Scientist: The target is a thioredoxin-like fold domain-containing protein from Calditrichota.

Target sequence: MFKPYGLDMEAVETKFSALKNEVKLIFFTRESQCIHCKEAKRLYERLASVTHKIKYEKYNFAINAEKDREYNVFAVPALAIIGAKDYGIRYYGYPHGTELNNFIDDLIYVSRAENKLAPKVMRKIQELQKETQLKIFISPVCPYSLSVAKLGLKLAVASDQIRVDIIDAMEFLEIAEKYHVRGIPMTVVNEENSFYGALDDEEYVDALLKLA

Starting nanobody: QVQLVESGGGSVQAGGSLRLSCAASGSLANIALFGWFRQAPGKEREGVAALKVSSGTTYYANSVKGRFTVSLDNAKNTVYLQMNSLKPEDTALYYCAAVELSPGGGGFSRFRLYWGQGTQVTVSA

The predicted pose of the binder on its target:
């Protein structure tokens, strides 16, 4: 069995049978001065080769500056994950190793766009009346941080008011320093206030609403 | 309580080699990653290479892949950057960085970033 790039492509093909709407992977890269850009490009091209429901576009960060602004991307490697519409989901880093399956599941969630949040949580986020940007700092060695990133993704799909930047703090050390990341997971709300920890869905939304 | 001291910088002609060292000291048990960064005059600091301590996995910027090698000597707590086939574009102040990631309980990890003072690499045409 061939597992190029650490993926079991047969398992990926099986998971991708659950895709519904087309998912566009809009990758922002740099020709030099980018750790992992080559590996990320290979991954996303490979995923798009598996199914017609995964589309791939690539832009050179800063050279295609109008695209950086259009997609609100500020660093590389970065991925805009676009489903039936742009839910405001941006991923900074590149999924590899044990986090690849979680990333595949995230693509399926965006593709299907079916609410998996409890009704109480949904009612709370539907009360949000202000545009809200989340930066969620994660690390693959902290599994609770991946679950918080998935919650952020679900919230962005559920609410037109929520945009989410999921940031691998280990890959973006200078960004982690800029936001004073002292723990993982950490959520920054609207560039101003932050909170730590893997809260359950309701506690997370309560913390978010308090700071939005 | 982690200190990083770089050494091994200097001047070299294009095509030459240098080996940078980063001696780490202090409380090192929870260091998850060592990295090398560089900053050329008038440019932003950029990542060059990284090593994940738990797996030994290494990562490289495309501009240095195949020319630079990062390694860790656990016995000496020293991270190396072997730089071969140097180009004038590699001229920069090179920094060592370390990331401490330690248990905080309840699905929370403490995150600390440490930097060294830097060592100058100058590559002449």
């Amino acid at each position: 069995m061939f597992k190029p790039y650490g993926l079991d492509m047969e398992a990926v093909e099986t998971k991708f049978s659950a895709l519904k709407n087309e998912v566009k992977l809009i990758f922002f890269t740099r020709e030099s001065q980018c750790i992992h850009c080559k590996e990320a490009k290979r991954l996303y091209e490979r995923l798009a080769s598996v199914t017609h429901k995964i589309k791939y576009e690539k832009y050179n960060f800063a050279i295609n500056a109008e695209k950086d602004r259009e997609y609100n991307v500020f660093a590389v490697p970065a991925l805009a994950i676009i489903g039936a519409k742009d839910y405001g989901i941006r991923y900074y880093g590149y999924p590899h190793g044990t986090e690849l399956n979680n990333f595949i599941d995230d693509l399926i969630y965006v593709s299907r766009a079916e609410n998996k949040l409890a009704p109480k949580v949904m009612r709370k986020i539907q009360e949000l009346q202000k545009e809200t940007q989340l930066k969620i700092f994660i690390s693959p060695v902290c599994p609770y941080s991946l679950s918080v990133a998935k919650l952020g993704l679900k919230l962005a799909v559920a609410s037109d008011q929520i945009r989410v930047d999921i940031i691998d703090a280990m890959e973006f050390l200078e960004i982690a320093e800029k936001y004073h990341v002292r723990g993982i997971p950490m959520t920054v709300v609207n560039e101003e206030n932050s909170f730590y920890g893997a809260l359950d869905d309701e506690e997370y939304v309560d913390a978010l609403l308090k700071l939005a | 309580q982690v200190q990083l001291v770089e050494s091994g910088g200097g001047s070299v002609q294009a095509g030459g080699s240098l080996r940078l060292s980063c001696a780490a000291s202090g409380s090192l048990a929870n260091i998850a990653l060592f990295g090398w960064f560089r900053q050329a005059p008038g440019k932003e600091r950029e990542g060059v290479a990284a090593l994940k301590v738990s797996s030994g996995t290494t990562y490289y910027a495309n501009s240095v892949k195949g020319r630079f090698t990062v390694s860790l000597d656990n016995a000496k707590n020293t991270v190396y950057l072997q730089m071969n086939s140097l180009k004038p574009e590699d001229t920069a102040l090179y920094y060592c960085a370390a990331v401490e990631l330690s248990p905080g309980g309840g699905g929370f990890s403490r995150f600390r970033l440490y930097w060294g003072q830097g060592t100058q690499v100058t590559v002449s045409a």

Every structure and binding outcome here is a computed prediction, not a measurement.

The first mutant is F111->D in the binder's CDR3, numbering sequentially along each chain. F111 rests against target A169, A176 and V181 through I184, with a backbone hydrogen bond to R182. Does the binder become less sticky?

Colleague: Yes, it is predicted to be far less sticky, and no reliable pose emerges. A short, charged aspartate probably cannot replace a ring on this largely nonpolar patch.

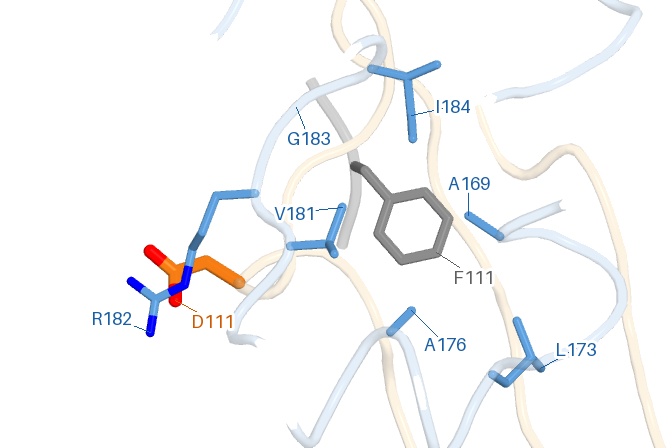
F111->D is overlaid on the parent pose near target A169, A176 and V181 through I184, with the old side chain gray, the new one orange and target residues blue. These views use one predicted model apiece and draw its polar contacts as dashes; the text goes by what most predictions agree on, which may be fewer bonds.

Scientist: Good or bad for binding: F111->I with L113->E? Binder F111 covers that same patch, while L113, also in CDR3, touches target L173 and E177.

Colleague: Very bad, by prediction, again without a dependable pose. Isoleucine may underfill the patch, and glutamate may repel target E177, but their effects cannot be separated.

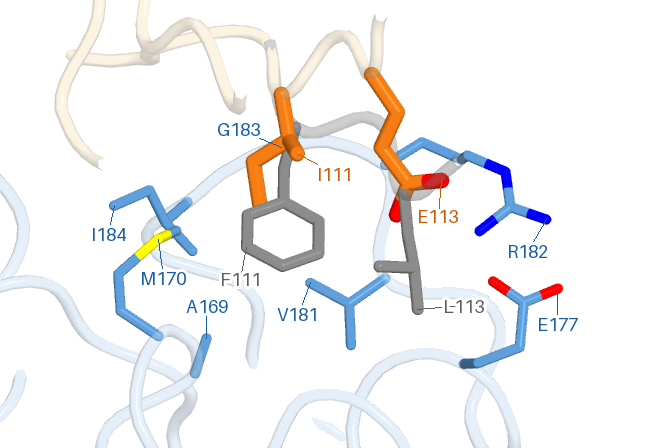
F111->I and L113->E are shown with target A169, M170, E177 and V181 through I184.

Scientist: CDR3 residue F108 lies against target G183. Is F108->W harmful or helpful to the complex?

Colleague: Neither; it is predicted to be roughly neutral and is not kept. Tryptophan still meets target G183, and its extra bulk finds no new partner.

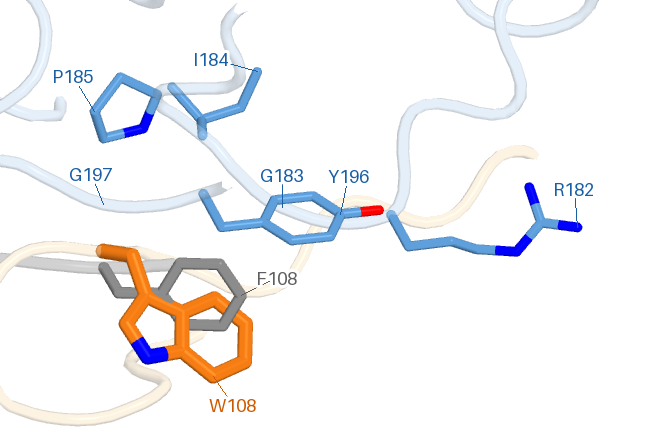
F108->W is shown with target R182 through P185, Y196 and G197.

Scientist: In CDR1, L33 touches target M170. Would the L33->Q mutant lose grip?

Colleague: No, its predicted grip tightens, and it becomes the parent sequence. Glutamine keeps the contact and adds a hydrogen bond to the backbone of target M170, which likely explains the gain. Binder F111 now reaches M170 too.

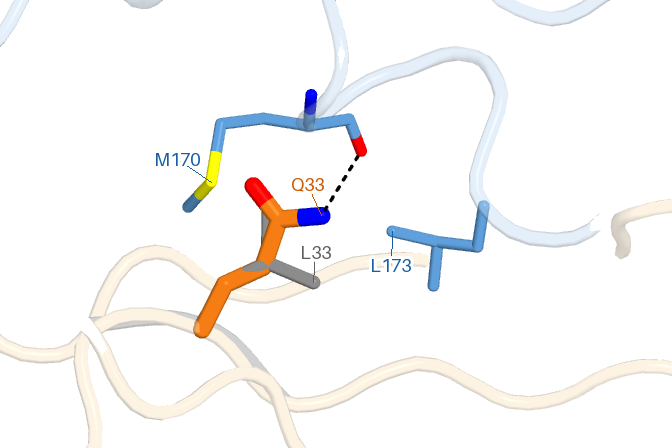
L33->Q is shown with target M170 and L173.

Scientist: In this parent sequence, F108 touches target G183 and Y196, and F111 covers its patch. With F108->N and F111->L, is the binder less sticky?

Colleague: Yes, much less, according to the prediction. Asparagine meets target Y196, G197 and A198, hydrogen bonding to the A198 backbone. Leucine preserves the backbone bond to target R182 but lies against I184 alone. That shrunken footprint is the likely cost, though neither change is isolated.

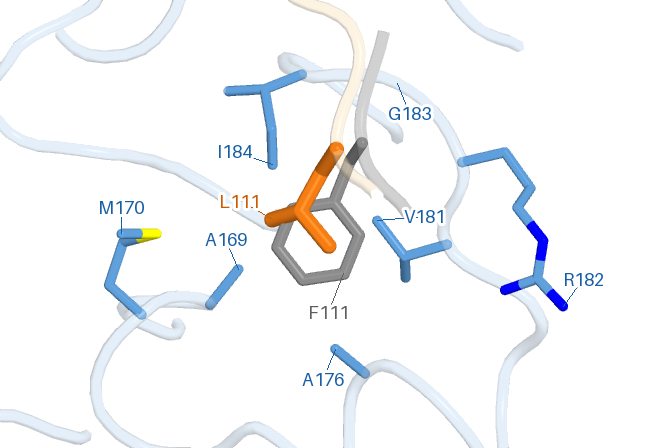
F111->L is shown with target A169, M170, A176 and V181 through I184.

Scientist: Is F108->W with L113->M good or bad? The phenylalanine contacts target G183 and Y196, and the leucine target L173 and E177.

Colleague: Bad, as modelled. Tryptophan keeps target G183 but loses Y196, while methionine keeps both partners. F108->W alone is predicted to be neutral in the starting sequence, which casts suspicion on the flexible methionine, although the background differs.

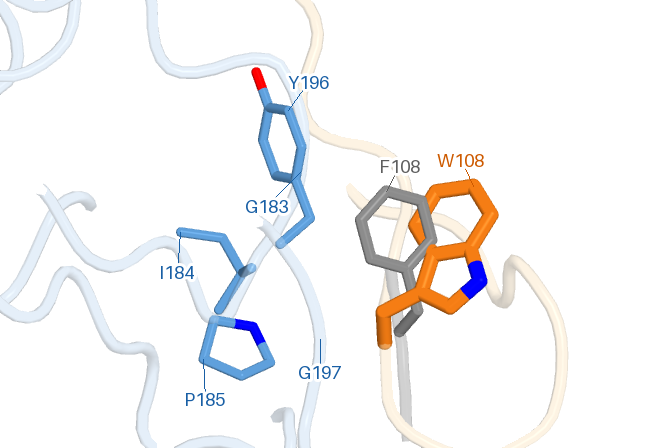
F108->W is shown with target G183, I184, P185, Y196 and G197.

Scientist: In CDR3, G106 has no stable target contact, and S109 forms a backbone hydrogen bond with target I184. Is G106->W with S109->F harmful or helpful?

Colleague: Neither, in the prediction, so the parent sequence stays. Tryptophan finds no lasting partner. Phenylalanine retains the backbone bond and reaches target C142, without evident benefit.

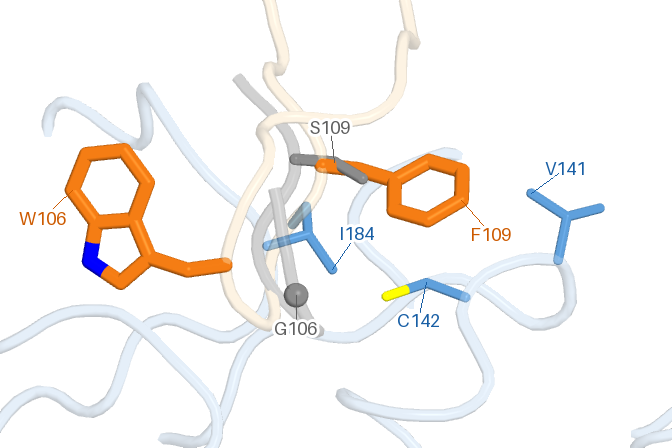
S109->F and G106->W are shown with target V141, C142 and I184.

Scientist: F111->G removes the ring lying among target A169, M170, A176, V181, G183 and I184. Would the binder lose grip?

Colleague: Yes, its predicted grip loosens sharply, leaving no trustworthy pose. Glycine could in principle still make the backbone bond, so the missing side chain, and perhaps added flexibility, is probably responsible.

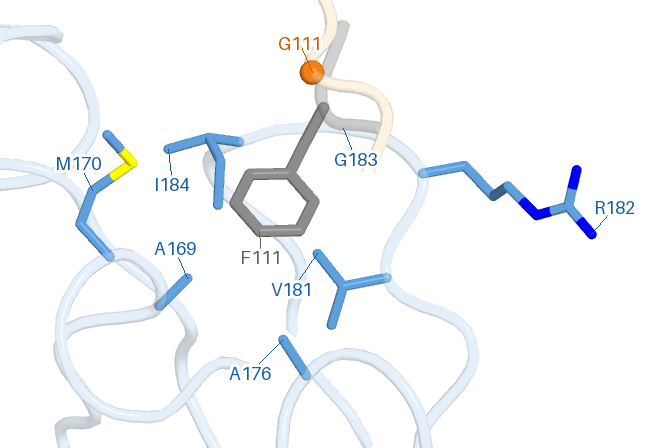
F111->G is overlaid on the parent pose near target A169, M170, A176 and V181 through I184.

Scientist: With L113->F alone, where leucine leans on target L173 and E177, does the binder become less sticky?

Colleague: Yes, far less sticky, by prediction. The ring touches target A176 and E177 but gives up L173. Shape seems to matter here as well as hydrophobicity.

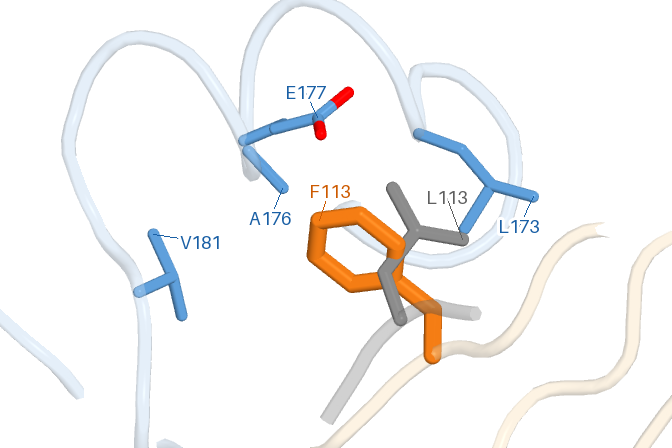
L113->F is shown with target L173, A176, E177 and V181.

Scientist: CDR2 residue Y59 rests on target I35 and H36, and binder S109 bonds to the target I184 backbone. Is Y59->F with S109->A good or bad?

Colleague: Neither; computed binding is about the same, and the pair is not kept. Phenylalanine holds both contacts and adds target E39, while alanine keeps the backbone bond. Neither hydroxyl appears essential.

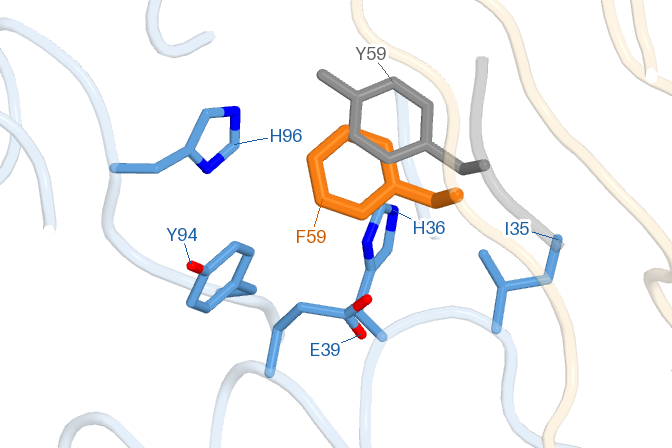
Y59->F is shown with target I35, H36, E39, Y94 and H96.

Scientist: CDR2 residue K52 hydrogen bonds to target H96, and binder S109 to target I184. Is K52->L with S109->Y harmful or helpful?

Colleague: Helpful, as modelled, and both changes enter the parent sequence. Leucine has no stable target contact. Tyrosine keeps the backbone bond and spreads over target C142, P143 and Y144. Meanwhile, binder F108 loses target G183 and Y196, and binder F111 loses target M170. The gain could come from the tyrosine's contacts or from removing a lysine that is costly to shield from water.

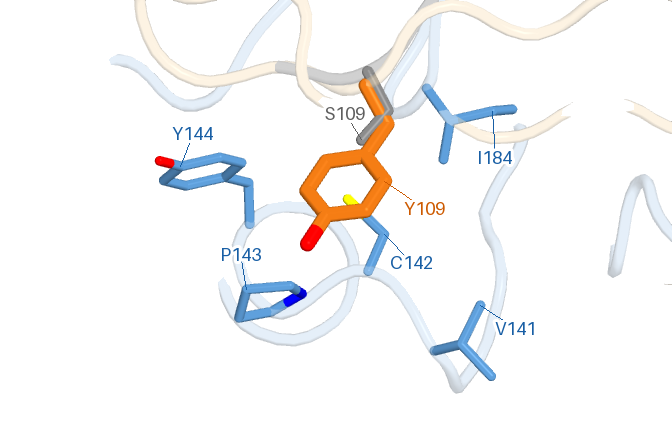
S109->Y is shown with target V141 through Y144 and I184.

Scientist: With L113->P, replacing the leucine against target L173 and E177, would the binder lose grip?

Colleague: Yes, its grip is expected to loosen. Proline keeps only target E177. Binder G107 loses its backbone bond to target A198, and binder Y109 loses target Y144, although binder F108 and F111 gain contacts. Proline's constrained backbone may shift the loop.

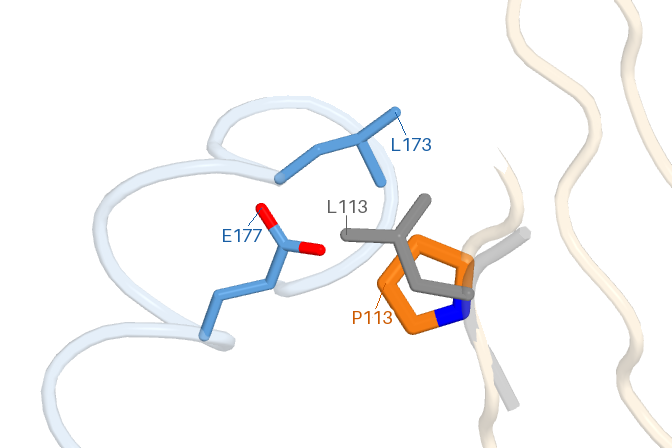
L113->P is shown with target L173 and E177.

Scientist: Does L28->T with L113->I make the binder less sticky? CDR1 residue L28 has no lasting target contact, while binder L113 meets target L173 and E177.

Colleague: No, it is predicted to be stickier, and this becomes the parent sequence. Threonine likewise has no stable partner, and isoleucine keeps both of leucine's. Framework W115 gains target L173 and loses E174, while binder V99 loses target M170. Isoleucine's branching may fit this target helix better, but a contribution from L28->T cannot be excluded.

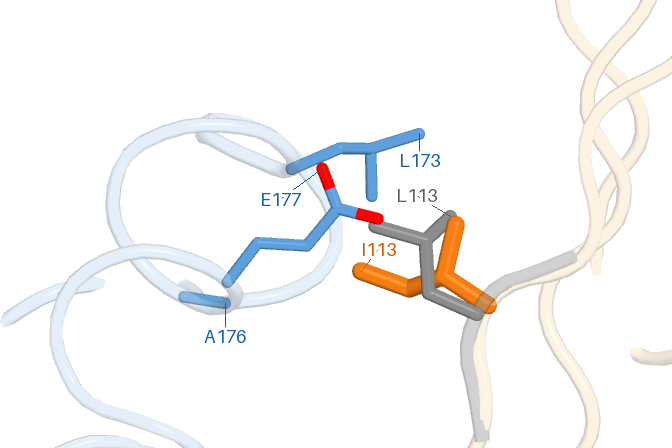
L113->I is shown with target L173, A176 and E177.

Scientist: CDR2 residue T57 makes no consistent target contact, and binder F108 now touches target G183. Is T57->S with F108->M good or bad for binding?

Colleague: Neither good nor bad in the prediction, so the pair is not kept. Serine stays unengaged, and methionine meets target G183 and Y196. Binder L101 loses target V141, and binder Y109 loses target P143. Position 108 apparently does not require a ring.

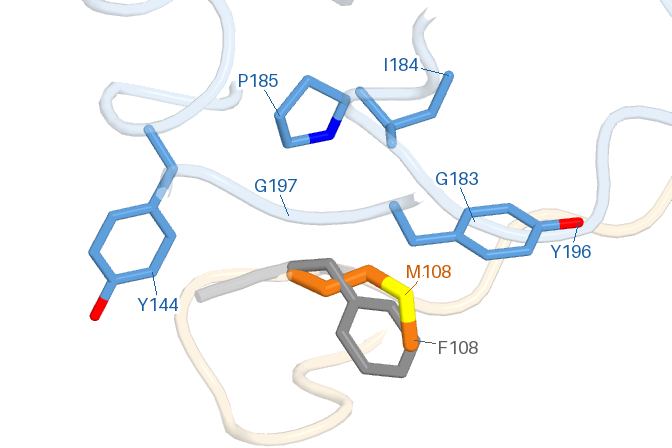
F108->M is shown with target Y144, G183 through P185, Y196 and G197.

Scientist: Binder Q33 hydrogen bonds to the backbone of target M170, and CDR3 residue G107 to that of target A198. Does Q33->W with G107->L harm or help the complex?

Colleague: It is predicted to harm it. Tryptophan touches target M170 and L173 but lacks the hydrogen bond. Leucine keeps its backbone bond and contacts target Y144 and A198, while binder Y109 loses target P143. Losing glutamine's bond is a plausible cause, though replacing glycine could also strain the loop.

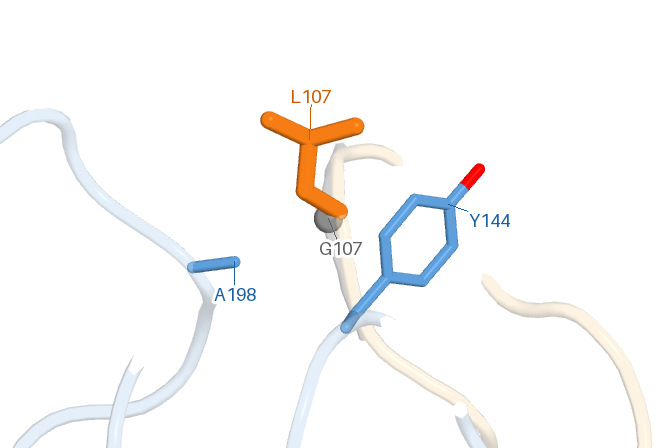
G107->L is shown with target Y144 and A198.

Scientist: Binder Y109 covers target C142, P143 and Y144 and bonds to the I184 backbone. Would the Y109->V mutant lose grip?

Colleague: No, its predicted grip stays about the same, and tyrosine is retained. Valine keeps target C142 and the backbone bond. Binder F108 gains target Y196, and binder R112 approaches the similarly charged target R182. Tyrosine's wider contacts seem dispensable, suggesting that K52->L may contribute to the earlier gain.

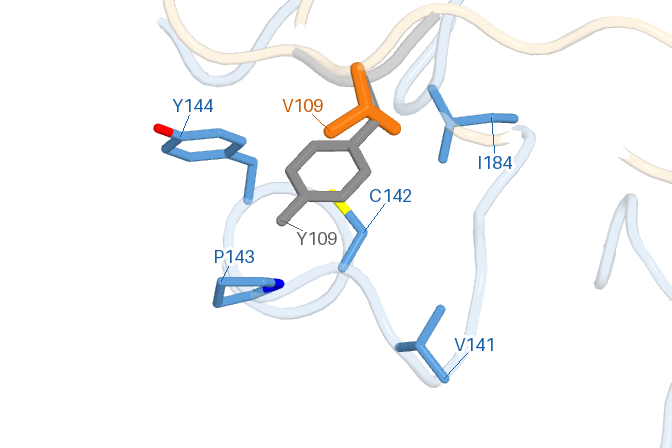
Y109->V is shown with target V141 through Y144 and I184.

Scientist: Q33->I replaces the binder glutamine bonded to target M170, and T57->M replaces the unengaged CDR2 threonine. With both, is the binder less sticky?

Colleague: Yes, far less, as computed. Isoleucine touches target M170 without the hydrogen bond, and methionine finds no stable partner. Binder R112 again sits near target R182, but that pairing also accompanies Y109->V with little predicted effect. The missing bond is the likelier cost and fits the other results at position 33, though this mutant does not isolate it.

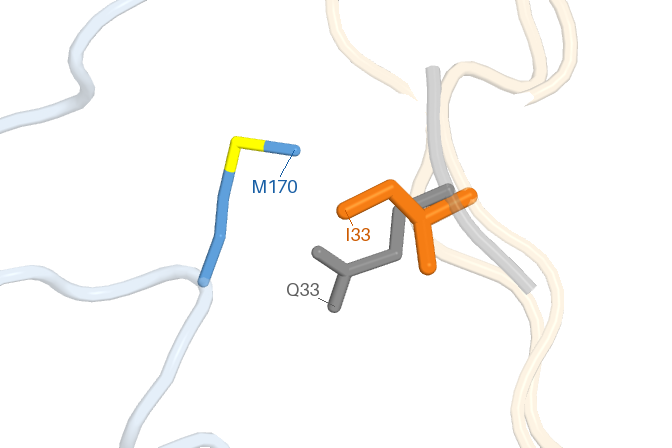
Q33->I is shown with target M170.

Scientist: Good or bad: L101->R, where the CDR3 leucine lies on target V141 and M170?

Colleague: Very bad for predicted binding. Arginine keeps both contacts and hydrogen bonds to target S139, and binder V99 and F108 gain contacts. However, binder G107 loses its bond to target A198, and binder Y109 loses target P143 and Y144. A long, charged side chain probably suits this nonpolar spot poorly and displaces the loop.

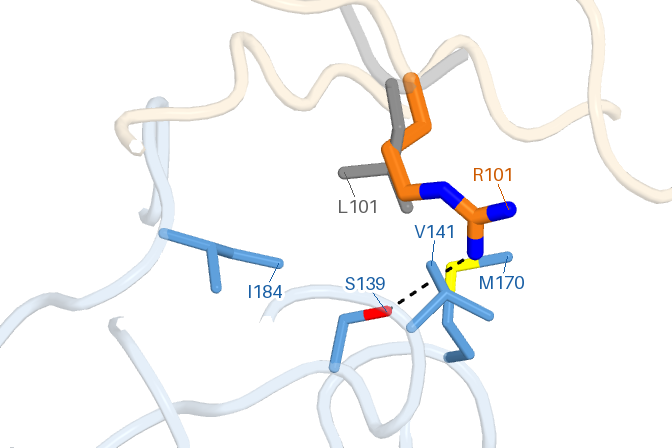
L101->R is shown with target S139, V141, M170 and I184.

Scientist: Which design is best overall?

Colleague: The one carrying L28->T, L33->Q, K52->L, S109->Y and L113->I. It is predicted to bind far better than the start, with a confidently modelled interface.

Its sequence is: QVQLVESGGGSVQAGGSLRLSCAASGSTANIAQFGWFRQAPGKEREGVAALLVSSGTTYYANSVKGRFTVSLDNAKNTVYLQMNSLKPEDTALYYCAAVELSPGGGGFYRFRIYWGQGTQVTVSA

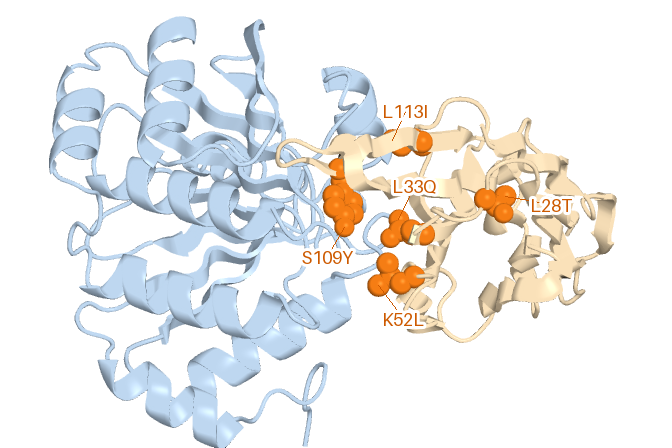
The final complex shows the target in pale blue and the binder in pale orange, with side chains that differ from the start as orange spheres.

Scientist: What does this target want from a binder?

Colleague: The predictions favor phenylalanine at binder position 111, between target A169, A176 and the loop from V181 to I184. They favor isoleucine or leucine at 113 against target L173 and E177, leucine at 101 on target V141 and M170, and glutamine at 33 to bond with the target M170 backbone. Binder positions 107, 109 and 111 secure CDR3 through backbone hydrogen bonds, while 108 and 109 tolerate several side chains. The predictions argue against shrinking 111, putting arginine at 101, placing phenylalanine or proline at 113, or trading the hydrogen bond at 33 for nonpolar bulk.